Designing a minibinder against a blue light sensor protein

Target, a blue light sensor protein from Paracoccaceae (possibly one domain of it): MTDPRLVPEGPRPAGQDASDLMTLSYRSVAQEDLSQPAIDGMVTKAQRFNASAGITGVLLHDGRYFLQILEGPLEQVTRLFSSISADTRHSEILPFAIRWLIRRRFDDWSMRLIGPMATRAVAADMAEIDGADPARIDRLATDVLAMLRR

Starting binder, 69 residues: DEFIERVLSHFPEEQREAVEKVARAAEEEAKRDPEIADQLEKVRKPEDPDFPEGFLRLIGALDEAERRR

The two are predicted to dock like this:
Amino acid sequence: MTDPRLVPEGPRPAGQDASDLMTLSYRSVAQEDLSQPAIDGMVTKAQRFNASAGITGVLLHDGRYFLQILEGPLEQVTRLFSSISADTRHSEILPFAIRWLIRRRFDDWSMRLIGPMATRAVAADMAEIDGADPARIDRLATDVLAMLRR
Amino acid sequence: DEFIERVLSHFPEEQREAVEKVARAAEEEAKRDPEIADQLEKVRKPEDPDFPEGFLRLIGALDEAERRR
């Protein structure tokens, strides 16, 4: 049963089942003193799970916050977010921008960690990226996509 | 610096310090990395029709170089 707080907004694409593509973003407060090797290990595990679940996305970390944009089948993203919510390596987990998608934006990445310099350049205001301004997360996603395309 | 001012004018004030640091880092890395140098040269052209997307691609190239270290 899908958590009602996580029901995607907007027009649902054709094909009305749990395999329909959606996106979910969240921001959280990272555990104090979380080391870079610990973050890298988290990303490696996420890459394995996401690949098997048909999930793609990006992760940003500015030293204090995590911000993640996930894309995938509704059932799989919902299950993943439940696991993310239970992870003690972060707190104050705030999901937002939960929407149906027509097509993936980050199709090539089961999880791409954006480096600290790039994160500061595109998300210096991460503390204020919380869903109150829907256009802000759209701009962030656009900027990250531009960085990743060659 | 006309290039730096153009870059900064595209970003909100709260991002400008970080964006300037990235532009300076690209200039330094261009001395050692021909791929970065090529991308920086394209972005520096005042009539670049891909600006600011070209600058974002440059950030991405720097990010990839950092990741490989």

The site is largely helical and centres on two stretches of the target, R112 to D125 and D143 to R150. Binder helix 2 lies against target M117, R120 and A121, while helix 4 meets target A118, A146 and M147 and forms salt bridges with R112. All structures and outcomes here are computed predictions, not measurements. Each mutant is made from, and compared with, the working design, meaning the best one so far.

What do A26L, Q39F and G60L do to the starting binder? A26 has no lasting target contact, while Q39 grazes target R150 and G60 grazes target M147. The mutant is far less likely to bind, by the model, and has no reliable bound position. Leucine may crowd the interface where glycine fits, but all three side chains grow, so none can be singled out.

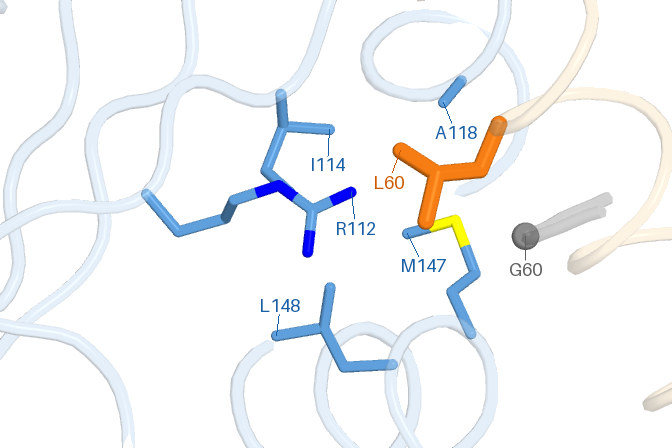
G60L is shown with the old residue in gray, the new in orange, and target residues, including A118, M147 and L148, in blue. Only one of the repeated predictions is pictured each time, with dashes for its possible hydrogen bonds; some don't hold up in repeat predictions, and the text doesn't count them.

How does the conservative pair L58I and D63E fare? L58 makes no regular target contact, but D63 forms a salt bridge with target R112, hydrogen-bonds to the G115 backbone and touches A118. The modelled interface deteriorates severely, leaving the binder's placement uncertain. Glutamate keeps the charge, so its extra length may matter, or isoleucine may disturb the binder's own packing.

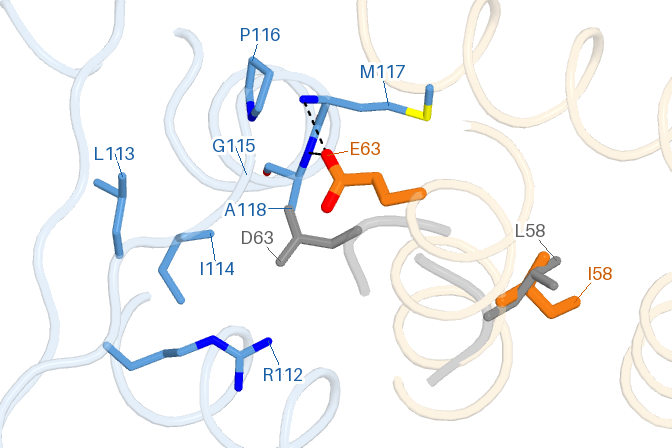
D63E and L58I appear with target R112 through A118.

What follows from two aromatic mutations, G60F and E64W? G60 only brushes target M147, and E64 pairs with target R112. Together they are predicted to be very harmful, and no dependable complex emerges. Tryptophan cannot keep the salt bridge, and either ring may be too bulky for this face of helix 4.

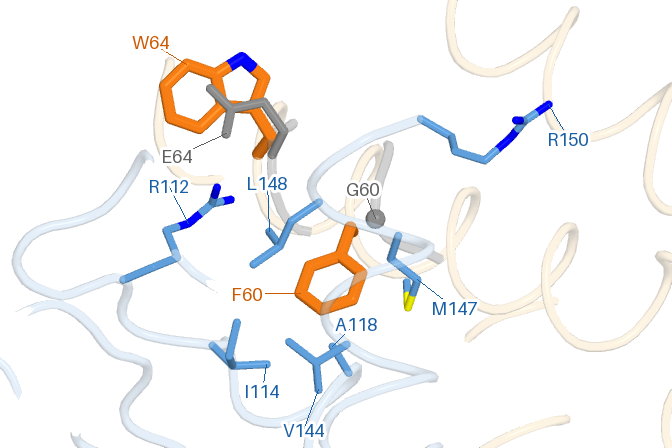
G60F and E64W are shown near target R112, I114 and M147.

Do P12A, Q15L and R57Q help or hinder? P12 lacks a stable target contact, Q15 hydrogen-bonds to the backbone of target A121 and V122, and R57 skims target A146, M147 and R149. By the model, binding becomes much less likely, with no clear docking arrangement. A leucine side chain cannot make the bonds of Q15, which is one plausible cause.

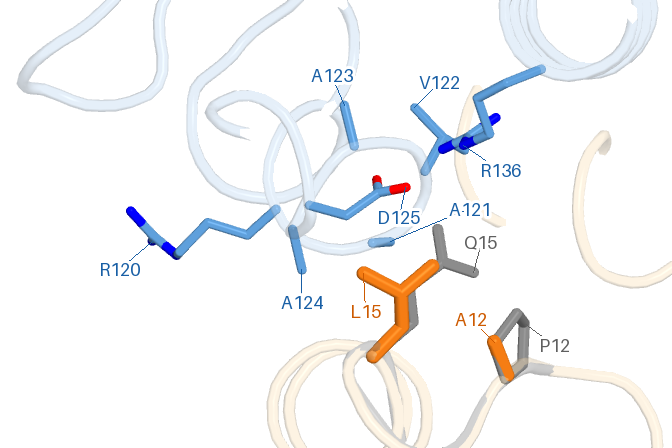
Q15L and P12A are overlaid on the working design's pose beside target R120 through D125.

What happens with A25P, L56F and E66N? A25 rests on target M117, which E66 just reaches, and L56 sits among target D143, A146 and M147. The modelled interface deteriorates so much that no new contacts can be trusted. Proline may disrupt helix 2, and phenylalanine may fit poorly in the space leucine fills.

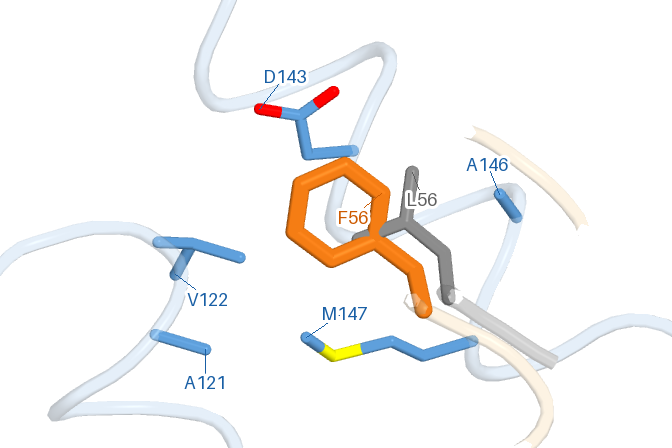
L56F is drawn with target D143, A146 and M147.

How does Q15L behave when paired with E66D? Q15 bonds to the backbone of target A121 and V122, whereas E66 has only a glancing contact with target M117. This pair is predicted to be strongly harmful and yields no settled complex. Two poor mutants now share Q15L, which suggests that position 15 needs a hydrogen-bond donor, although neither isolates it.

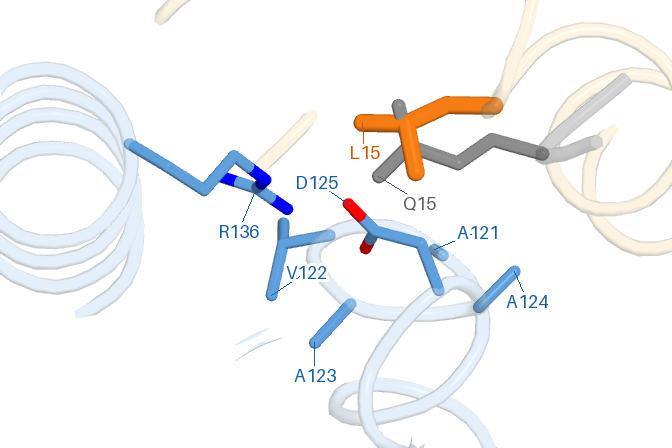
Q15L is seen beside target A121, V122 and A124.

What is the effect of P12W with L62A? P12 lies in a loop without a consistent target partner, and L62 leans on target M117. The model finds the mutant much less likely to bind and cannot place it reliably. Alanine may leave the nonpolar methionine poorly covered, though a changed loop could also contribute.

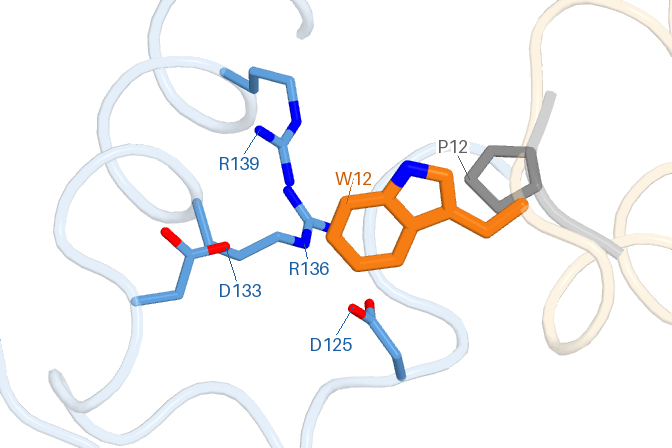
P12W is shown with target D125, D133, R136 and R139.

Where do V22N and D63G lead? V22 contacts target M117, and D63 engages target R112, G115 and A118. The predicted harm is large, and the bound arrangement is unresolved. Asparagine puts a polar group beside methionine, while glycine removes the carboxylate and tends to loosen a helix, so either could be responsible.

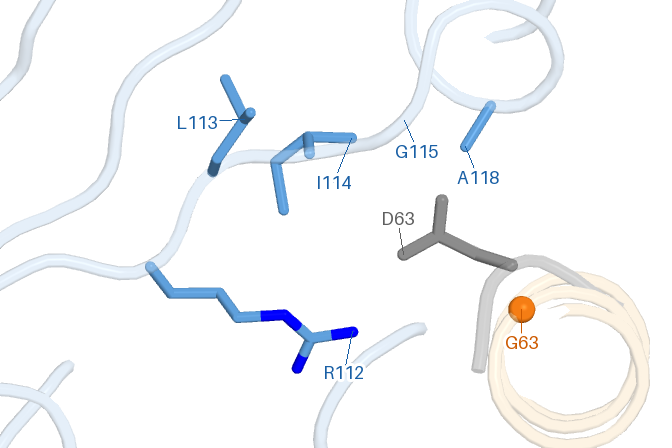
D63G is superimposed on the working design's pose near target R112, G115 and A118.

What comes of H10S, Q15R and V22A? H10 has no regular target contact, Q15 bonds to the backbone of target A121 and V122, and V22 touches target M117. The modelled interface improves, and this mutant becomes the working design. R15 keeps the bond to A121, lies against V122 and adds a salt bridge with target D143. A22 still reaches M117, and S10 stays uninvolved. Binder I59 gains contact with M117, while D63 trades its links to target R112 and A118 and its G115 hydrogen bond for packing on G115 and a bond to the M117 backbone. Arginine's combination of reach, donors and charge is a likely reason for the gain, though the three mutations are not separated.

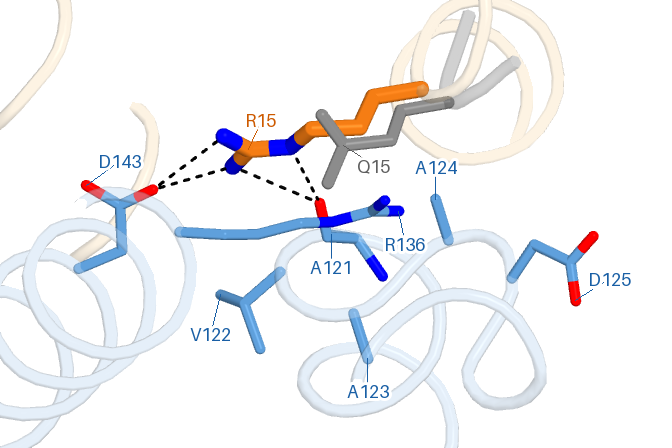
Q15R appears among target A121, V122 and D143.

How do K45R and I59V affect this new working design? K45 is a loop residue with no lasting target contact, and I59 touches target M117, A118 and M147. The pair is predicted to be helpful, and both mutations are carried forward. V59 keeps M117 and A118 but loses M147, and R45 gains no partner. These contacts do not explain the improvement.

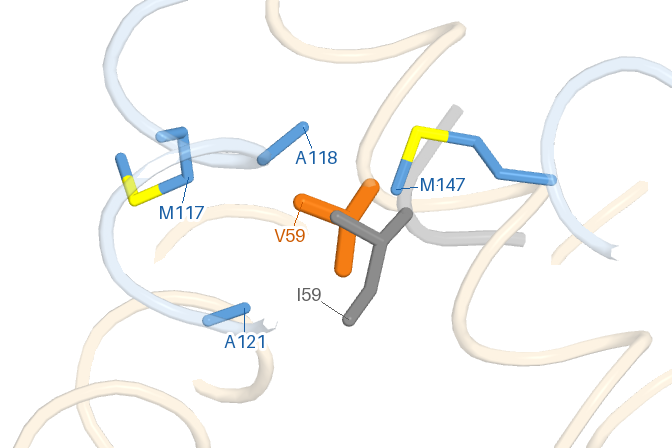
I59V is drawn with target M117, A118, A121 and M147.

What if R15W and A22F are introduced? R15 engages target A121, V122 and D143, and A22 sits against target M117. Binding is far less likely, by the model, and no credible placement is found. Tryptophan gives up the charge that pairs with D143, and phenylalanine may overfill a spot that accepts alanine or valine.

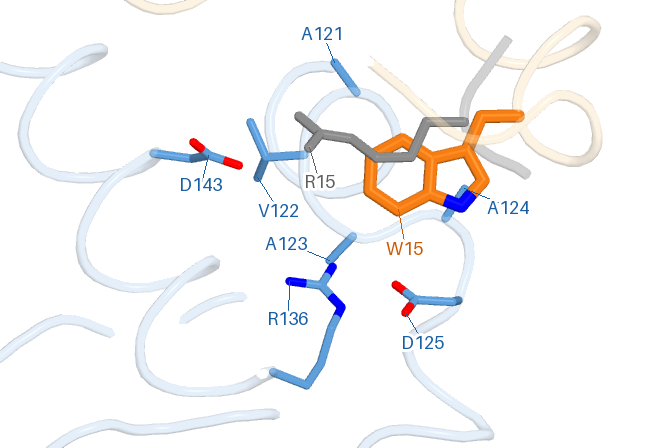
R15W is shown beside target A121, V122 and D143.

How do the charge changes A18E and E53R play out? A18 touches target R120, and E53 touches target A146. The model rates this mutant more likely to bind, so it becomes the working design. E18 still rests on R120, without a salt bridge. R53 keeps the A146 contact and hydrogen-bonds to the backbone of target A146 and R149. Binder R57 gains a bond to the target M147 backbone, while A25 and L56 pick up contacts with target M117 and V122, respectively. Arginine probably suits the exposed carbonyls where this target helix ends, although E18 may share the credit.

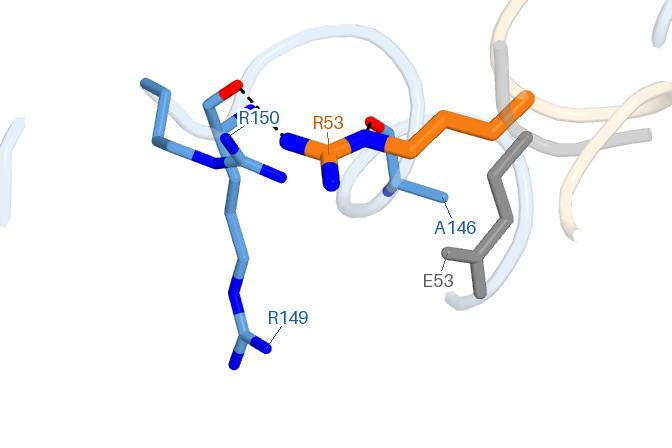
E53R is seen with target A146, R149 and R150.

What results from R15K together with the reversal R53E? R15 contacts target A121, V122, A124 and D143, and R53 bonds to the backbone of target A146 and R149. The modelled interface deteriorates, so both arginines stay. K15 retains the salt bridge and packing, with its backbone bond shifted from A121 to V122. E53 merely touches A146, and binder R57 loses its bonds to target M147 and R149. Since lysine preserves so much, position 53 seems the likelier source of the loss.

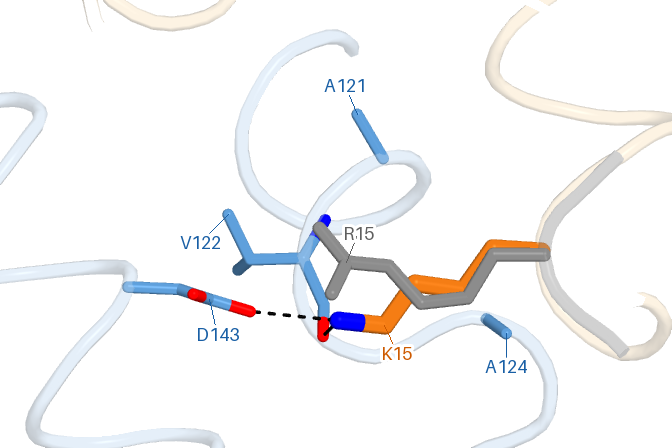
R15K appears with target A121, V122, A124 and D143.

How does the binder respond to P49E and G60N? P49 has no persistent target contact, and G60 now grazes target A118. The pair is predicted to be harmless but no real gain, and it is not adopted. E49 finds no partner, while N60 settles against target M147 and binder R57 loses its bond to that residue, changes that may offset each other. Position 60 evidently need not be glycine, at least in this background.

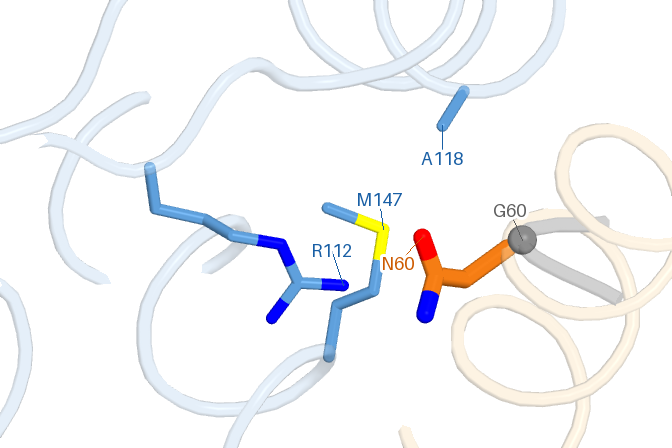
G60N is drawn near target R112, A118 and M147.

What do A23L and D63I bring? A23 makes no regular target contact, whereas D63 lies along target G115, P116 and M117 and bonds to the backbone of M117 and A118. The modelled interface deteriorates sharply, with no trustworthy complex remaining. Aspartate probably caps the backbone amides at the start of this target helix, which isoleucine cannot do, though L23 might also strain the binder's fold.

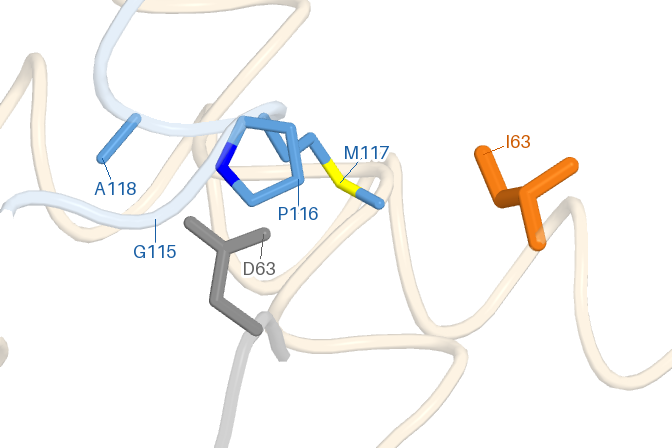
D63I is overlaid on the working design's pose beside target G115 through A118.

How do R15M and L62W turn out? R15 bonds to target A121 and D143 and touches V122 and A124, while L62 meets target M117. They are predicted to be highly harmful, and the binder's position becomes uncertain. Methionine has length but neither charge nor a donor group, and tryptophan may be too large beside M117.

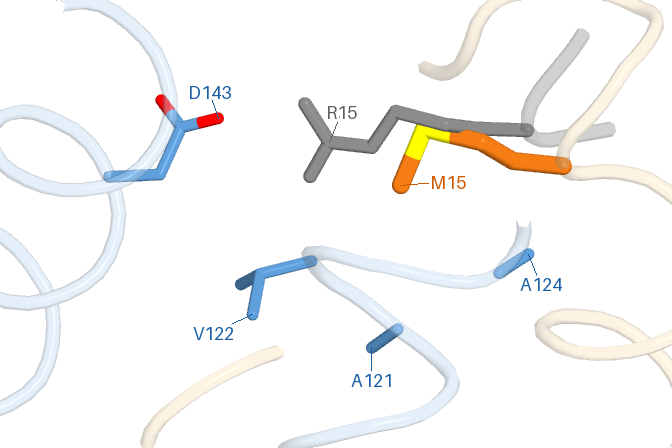
R15M is shown among target A121, V122, A124 and D143.

What changes with R53M and L62I? R53 bonds to the backbone of target A146 and R149, and L62 rests on target M117. The mutant is less likely to bind, by the model, and is set aside. M53 touches A146 without either hydrogen bond, and I62 still meets M117. Binder A22 and A25 lose M117, L56 exchanges target V122 for A146, R57 gains packing on target R149, and D63 regains its salt bridge with target R112. The missing bonds or the thinner cover over M117 could account for the decline.

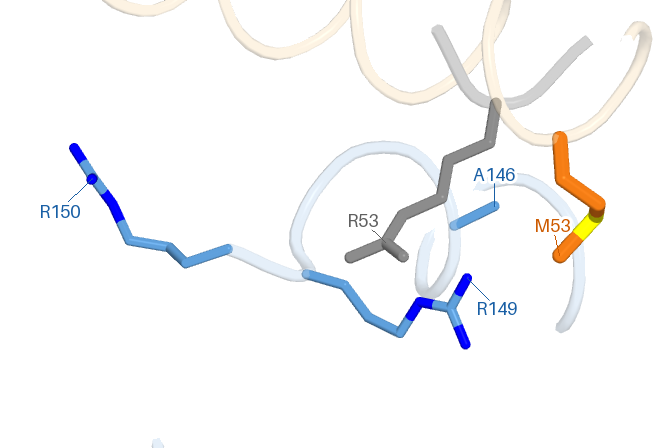
R53M is seen beside target A146, R149 and R150.

The best design overall carries H10S, Q15R, A18E, V22A, K45R, E53R and I59V. By the model, it is far more likely to bind than the starting binder, and its interface is predicted with confidence.

Its sequence: DEFIERVLSSFPEERREEVEKAARAAEEEAKRDPEIADQLEKVRRPEDPDFPRGFLRLVGALDEAERRR

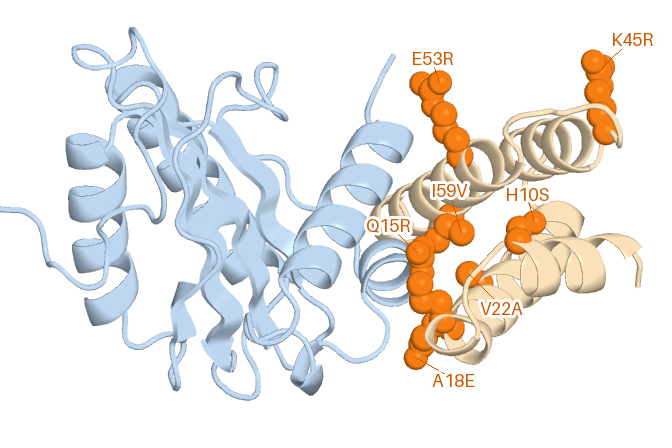
The whole final complex shows the target in pale blue and the binder in pale orange, with side chains that differ from the start as orange spheres.

The predictions favor a binder that covers target M117 and M147 with modest nonpolar side chains and surrounds them with hydrogen bonds to the target backbone. Binder A22, A25, V59 and L62 gather around target M117, V19 meets target A121, and L56 spans target V122, D143 and M147. At the edges, binder E18 rests on target R120 and R67 pairs with target D40.

Three polar anchors appear to hold this patch in place. Binder position 15 does best with a long, positive donor, arginine, that reaches both the target A121 backbone and D143. Arginines at 53 and 57 bond to the target backbone at A146, M147 and R149. Position 63 favors a short acceptor, aspartate, against the backbone of target M117 and A118.

The predictions argue against hydrophobic replacements at 15, glutamate or methionine at 53, and replacing D63 or L62. Aromatic rings at 22, 56 or 60, asparagine at 22 and proline in helix 2 also appear only in poor mutants. Because every mutant combines mutations, each of these preferences for a single position remains an inference.